User: The target is Recombination enhancement, RecA-dependent nuclease, from unclassified Caudoviricetes.

Target sequence: MSIDYSTFAFPKGSPKIKKKVQIKNKTNKLAYKEKKRESILTDNMERCYICGSKKCDIHEIFGGCRRQKSIEHKLVIPVCRHDHSNIRNFENWLHKTAQKKFEETHTREEFIKEFGKSFI

Starting minibinder: SPRARRMVEVAREIIEDLRENPQPDAERVLENLVRRMKAAGLEEELRELRERYEMPPAVERLFSQ

Co-folded model of the target and the binder:
Amino acid sequence: MSIDYSTFAFPKGSPKIKKKVQIKNKTNKLAYKEKKRESILTDNMERCYICGSKKCDIHEIFGGCRRQKSIEHKLVIPVCRHDHSNIRNFENWLHKTAQKKFEETHTREEFIKEFGKSFI
Amino acid sequence: SPRARRMVEVAREIIEDLRENPQPDAERVLENLVRRMKAAGLEEELRELRERYEMPPAVERLFSQ
């Protein structure tokens, strides 16, 4: 697929280090979620979403200028190094999968507003 | 195994996606997954997929090898 988007350009930004609070059960809950990266697509972030292999990186389903929206809505998946290098092969299926999941709790119009178009 | 179950689930989802929206890229991905599943010894699971779903011709050829 050859589409001339600016979606492959990342906006500038870096994670911020939050001050640790003394309260054990509530320390920096936001930073913990960002570091761990929960997903609405899978309960298992320890195994590759494609092949089930261990040792994964976190892949944002919608990239470029939509990367932060993917993170915000937990549209992320664990992917092993091999499948991460080849993730483009799964892109169309992953876009549809993520949209279907998002729309279980949102409208199609809300999805298009957040991600620019419908993939279904 | 967890890997086996995951690959079967992904294959099923891609097959269903192909039935709704045929695309060459997804067909090639399915072929790759089927090769990996055969190499992992998942013949029973592949047979069940074949019985339930119509496979693309290129994928069907993998079962006769």
């Amino acid at each position: 697929m050859s589409i001339d988007y600016s979606t492959f350009a990342f906006p500038k930004g870096s994670p911020k280090i939050k001050k640790k609070v003394q309260i054990k059960n509530k320390t920096n809950k936001l930073a913990y979620k960002e570091k761990k990266r929960e997903s609405i697509l899978t309960d298992n972030m320890e195994r590759c979403y494609i092949c089930g292999s261990k040792k994964c990186d976190i892949h944002e389903i919608f990239g470029g200028c939509r990367r932060q929206k993917s993170i915000e809505h937990k549209l992320v998946i664990p992917v092993c190094r091999h499948d991460h290098s080849n993730i483009r092969n799964f892109e169309n299926w992953l876009h549809k999968t993520a949209q279907k999941k998002f729309e279980e709790t949102h409208t199609r119009e809300e999805f298009i507003k957040e991600f620019g178009k419908s993939f279904i | 195994s967890p890997r086996a179950r995951r690959m079967v689930e992904v294959a099923r989802e891609i097959i269903e996606d192909l039935r709704e929206n045929p695309q060459p890229d997804a067909e090639r991905v399915l072929e790759n997954l089927v090769r990996r599943m055969k190499a992992a010894g998942l013949e029973e699971e592949l047979r069940e997929l074949r019985e339930r779903y119509e496979m693309p011709p290129a994928v069907e050829r993998l079962f006769s090898q």

Model: Every structure and binding outcome here comes from prediction rather than measurement.

User: The binder's loop residue Q23 grazes target N92 and K96. Is Q23N worse at binding than the starting design?

Model: No, it is predicted to be better and becomes the baseline. The shorter amide grazes the same residues, while binder I14 loses contact with target F90, so the gain is unexplained.

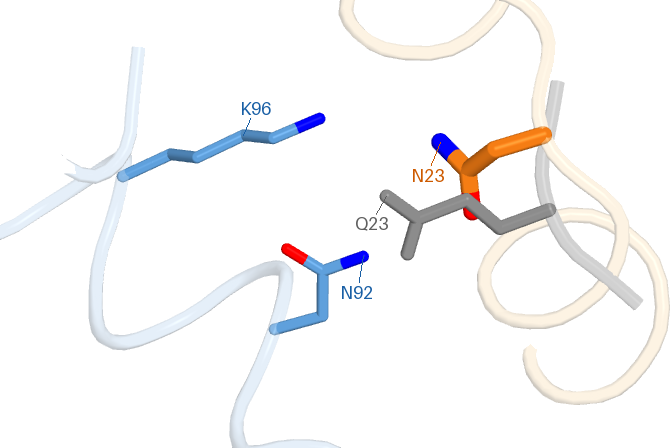
Q23N beside target N92 and K96, with the old side chain gray, the new one orange and target residues blue. In every panel, a dashed line is a polar contact in that particular model; only those that persist from model to model count as bonds in the text.

User: R36, in the binder's second helix, rests against target C51 and forms a salt bridge with D83. Would R36H hurt its grip?

Model: Yes, predicted binding weakens greatly, and no reliable pose emerges. Histidine, shorter and mostly neutral, probably cannot replace arginine's pairing with D83.

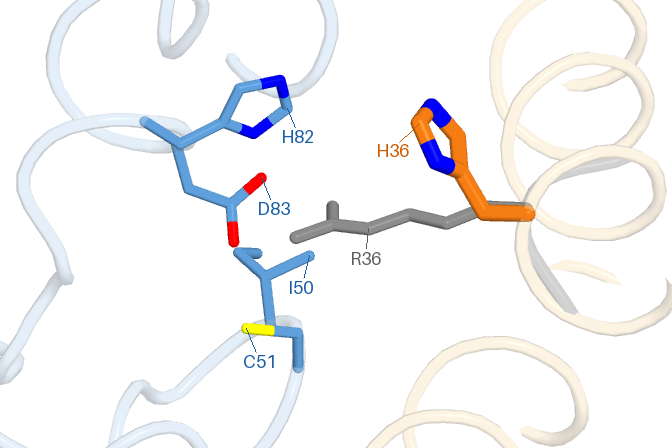
R36H overlaid on the baseline pose, near target C51, H82 and D83.

User: R6, in the binder's first helix, hydrogen-bonds to target Y49's backbone and lies against Y49, C51 and G52. How does binding compare after R6E?

Model: It is predicted to be far worse, with the binder's placement uncertain. Glutamate lacks arginine's reach and cannot donate that hydrogen bond, which may explain the loss.

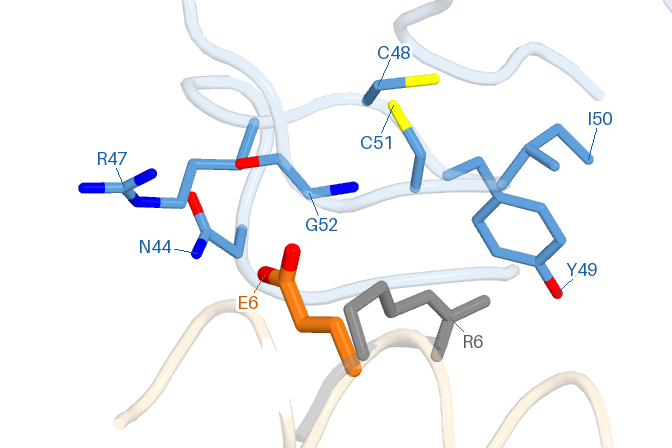
R6E overlaid on the baseline pose, near target Y49, C51 and G52.

User: Assume R6V/V29I, replacing that arginine and a second-helix valine that touches target F90. Is binding predicted to drop?

Model: Yes, sharply, leaving no dependable pose. Losing R6's hydrogen bond is the likelier cause given R6E, though this variant cannot separate the replacements.

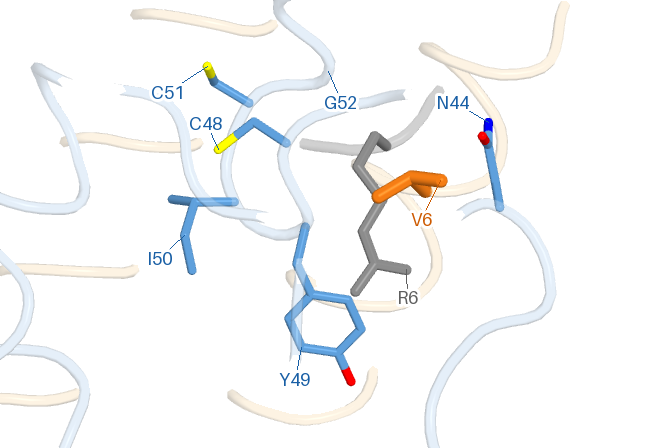
R6V near target Y49, I50, C51 and G52.

User: Is V29I alone, at that F90 contact, a stronger or weaker binder than the baseline?

Model: Stronger, by prediction, and it is carried forward. Binder I29 meets target N89 as well as F90, so its extra carbon probably improves the fit. This points to R6V as the previous variant's problem.

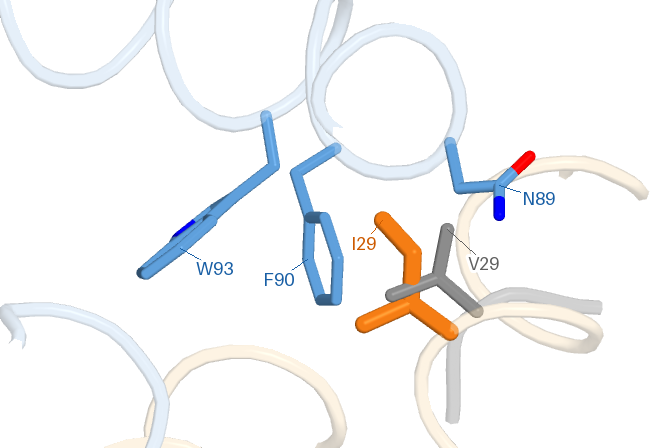
V29I beside target N89, F90 and W93.

User: At the start of the binder's first helix, P2 touches target R47, while R3 lies against G52 and hydrogen-bonds to S53. Is P2E/R3E worse than the baseline?

Model: Yes, it is predicted to be far worse, without a trustworthy pose. Removing R3's contacts or adding negative charge could be responsible, but neither replacement is isolated.

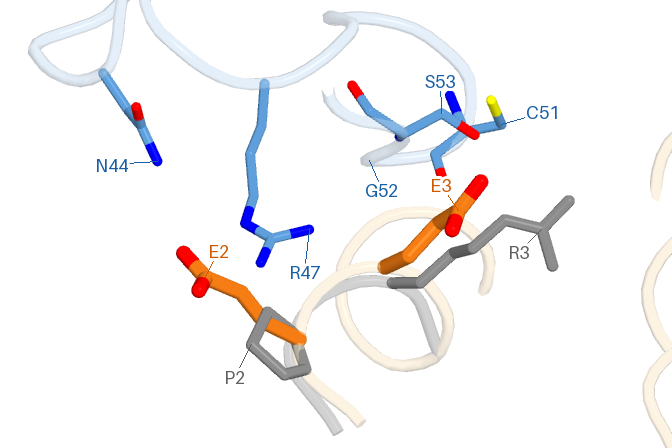
P2E/R3E overlaid on the baseline pose, near target R47, G52 and S53.

User: Binder E13, in the first helix, leans on target W93. Would E13M hurt binding?

Model: Yes, the prediction is weaker. Methionine still touches W93, while binder D17 switches its salt bridge from target K96 to K100. Greater hydrophobicity seems to offer no advantage here, but the contacts do not clearly explain the drop.

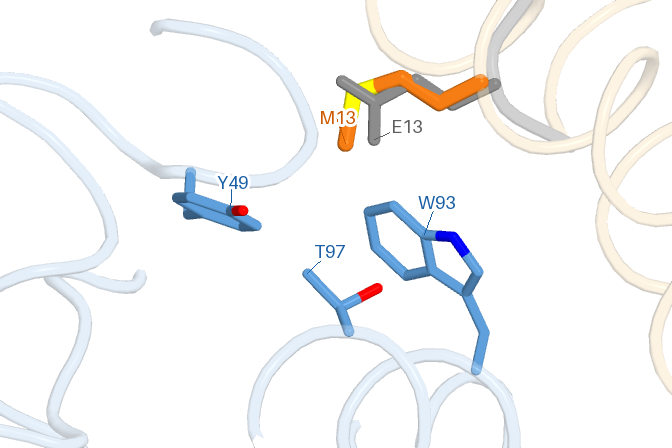
E13M near target Y49, W93 and T97.

User: R6K/E13D changes the binder's contacts with target Y49 and W93 while preserving both charges. How does it compare?

Model: Modelled binding is far worse, and the pose is unresolved. E13D may contribute, but the other R6 variants suggest that arginine's broad hydrogen-bonding tip matters beyond its charge.

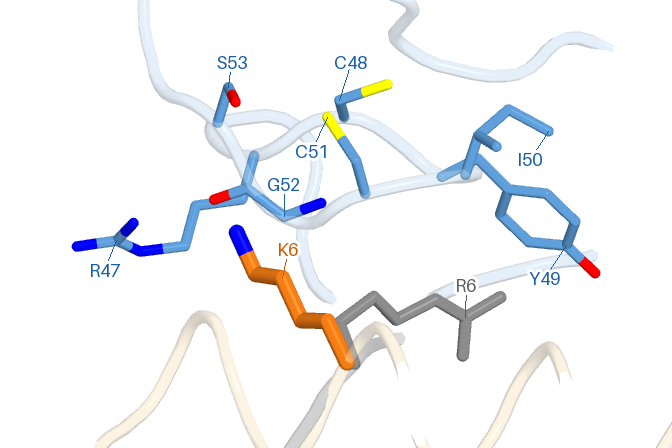
R6K overlaid on the baseline pose, near target Y49, C51 and G52.

User: In the binder's second helix, R28 brushes target N89 and L33 brushes I50. With R28E/L33I, is binding predicted to drop?

Model: No, it is predicted to rise, and both replacements enter the baseline. E28 makes no consistent target contact, I33 still only brushes I50, and binder D17 loses its salt bridge to target K96. The contacts do not account for the gain, and neither replacement can be credited alone.

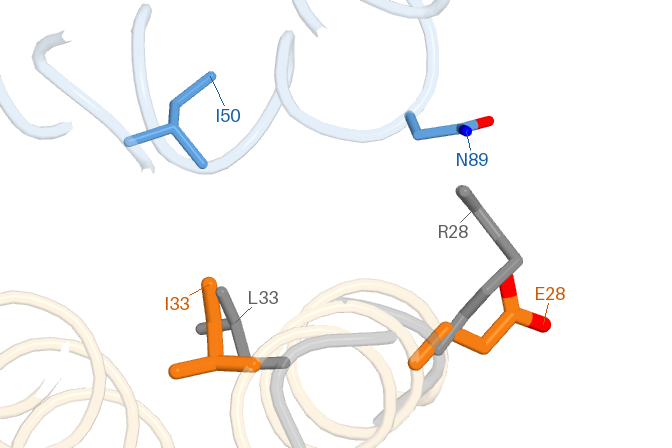
R28E/L33I near target I50 and N89.

User: Binder E28 has no regular partner, and I29 now contacts target N89, F90 and W93. Is E28R/I29P stronger or weaker?

Model: It is predicted to be stronger and becomes the baseline. The restored R28 hydrogen-bonds to target N89, and P29 sits against F90, N92 and W93. Binder I14 regains F90 and D17 settles against W93 and K96, though D25 loses a hydrogen bond to N92. Proline's compact ring may let both helices seat better, but the two replacements' effects are not separated.

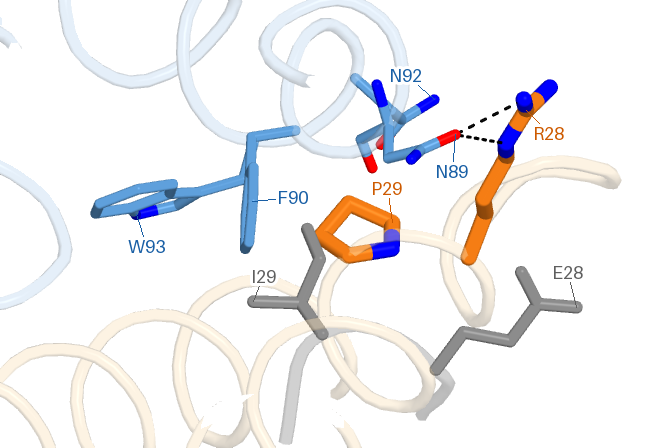
E28R/I29P beside target N89, F90, N92 and W93.

User: Binder A26 lightly touches target N92 and K96, while R36 contacts C51 and H82 and pairs with D83. Is A26F/R36I worse than the baseline?

Model: Yes, far worse in the prediction, with no credible placement. Phenylalanine may crowd the interface, and isoleucine gives up the salt bridge. Either could be responsible.

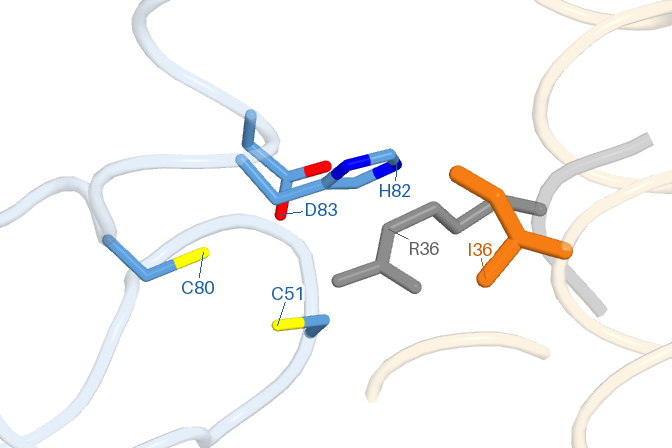
R36I near target C51, H82 and D83.

User: Would A26V alone, at that light contact with N92 and K96, hurt the binder's grip?

Model: Yes, binding is expected to weaken. V26 presses on target K96, and binder D25 and N32 gain hydrogen bonds to N92 and N89. However, binder I14 loses F90, and D17 no longer packs against W93 and K96. The added bulk may nudge the first helix away.

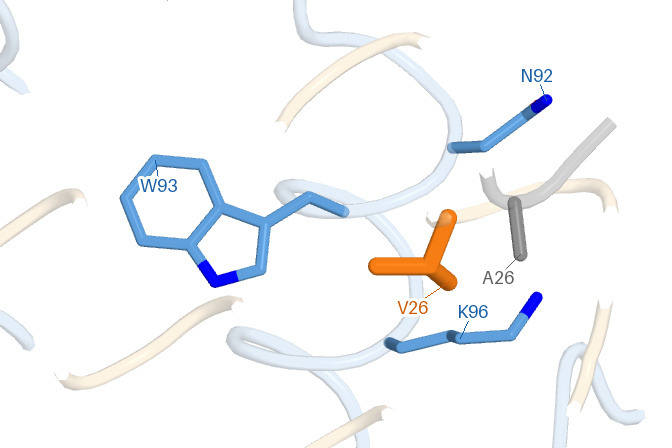
A26V beside target N92, W93 and K96.

User: Binder P2 now just grazes target R47, and R36 still pairs with D83. How does binding compare after P2K/R36L?

Model: It is predicted to be comparable, so the baseline stays. K2 touches target R47 despite their like charges, and L36 rests on F90, while binder N21 and N23 lose hydrogen bonds to K96 and N92. The D83 salt bridge is therefore dispensable in this combination. Leucine may compensate through hydrophobic packing that histidine cannot supply, though K2's role is unknown.

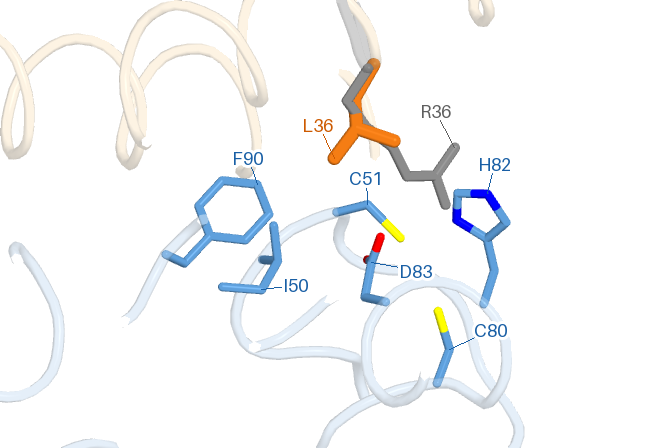
R36L near target C51, H82, D83 and F90.

User: Binder V10, in the first helix, nestles against target I50 and W93. Assuming V10L, is binding predicted to drop?

Model: Yes, it is. Leucine keeps both partners, and new polar contacts form with target W93 and K96. As with A26V, though, binder I14 loses F90 and D17 loses its packing on W93 and K96. The larger side chain may prop the helix away from the surface.

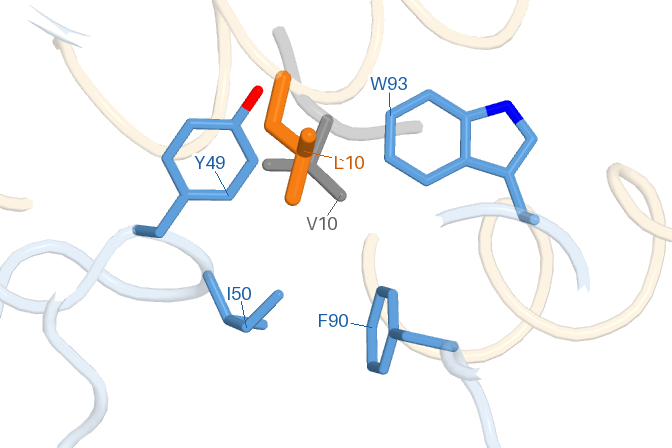
V10L beside target I50, F90 and W93.

User: Binder R28 lies against target N89 and hydrogen-bonds to it. Is R28M stronger or weaker?

Model: Neither, it is predicted to be about on par, and R28 stays. Methionine keeps the N89 contact without the hydrogen bond, and binder I33 loses touch with target F90. That bond appears to add little.

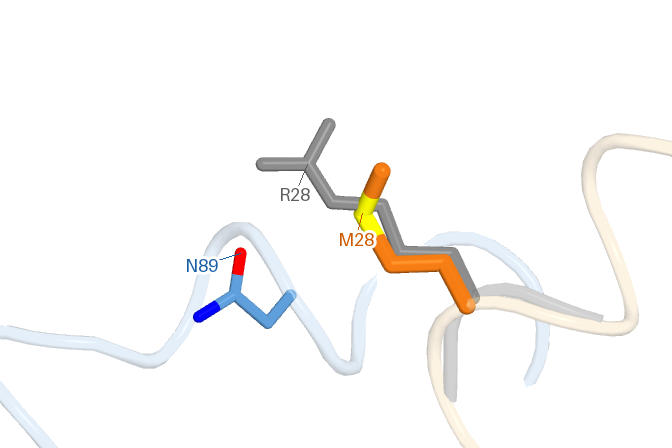
R28M beside target N89.

User: Binder N32, in the second helix, touches target N89 and F90 and hydrogen-bonds to N89. Is N32S worse than the baseline?

Model: No, the prediction is about equivalent, and N32 stays. Serine retains only F90, again suggesting that an individual hydrogen bond to N89 is expendable.

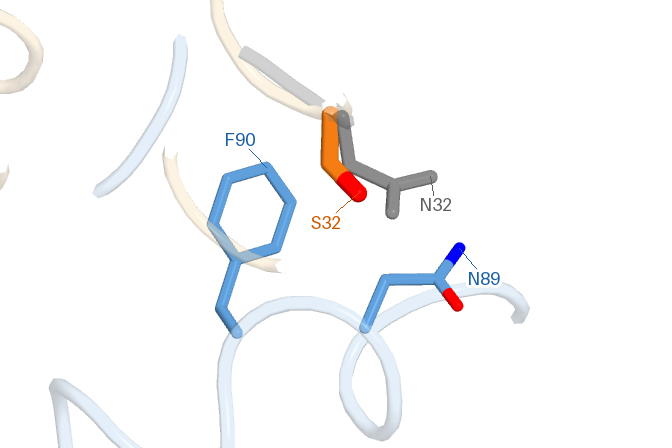
N32S beside target N89 and F90.

User: Which design is best overall, and what does this target want from a binder?

Model: The best carries Q23N/V29P/L33I and is predicted to bind far better than the start, with a confidently modelled interface.

Final sequence: SPRARRMVEVAREIIEDLRENPNPDAERPLENIVRRMKAAGLEEELRELRERYEMPPAVERLFSQ

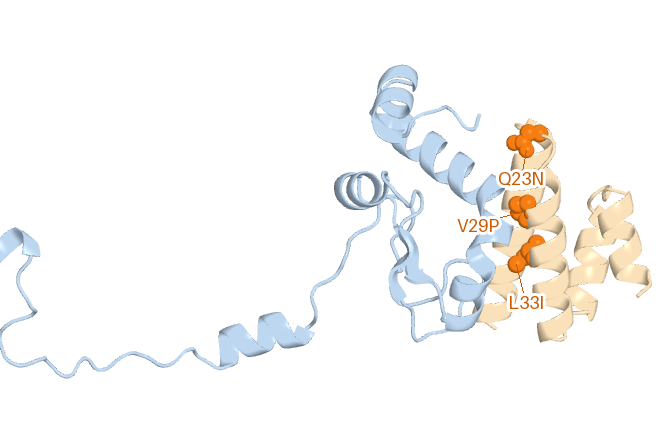
The final complex, with the target pale blue, the binder pale orange and side chains that differ from the start as orange spheres.

The predictions favor arginine at binder position 6, hydrogen-bonding to the backbone of the target's Y49 loop. Every variant without it fares far worse, even with lysine. They also favor keeping R3 by target S53 over making positions 2 and 3 acidic.

Around target I50, F90 and W93, they favor close hydrophobic packing from binder V10, I14, P29 and I33, although P29 and I33 each appear only through paired replacements. Extra bulk at positions 10 and 26 is best avoided, as is methionine at 13. Asparagine is preferred to glutamine at 23. Binder D17 and E20 complement target K96 and K100, but neither is tested directly.

At binder position 36, the predictions favor arginine facing target D83, disfavor histidine and tolerate leucine alongside P2K. Positions 28 and 32 are more forgiving, since either can give up its hydrogen bond to target N89 with little predicted change.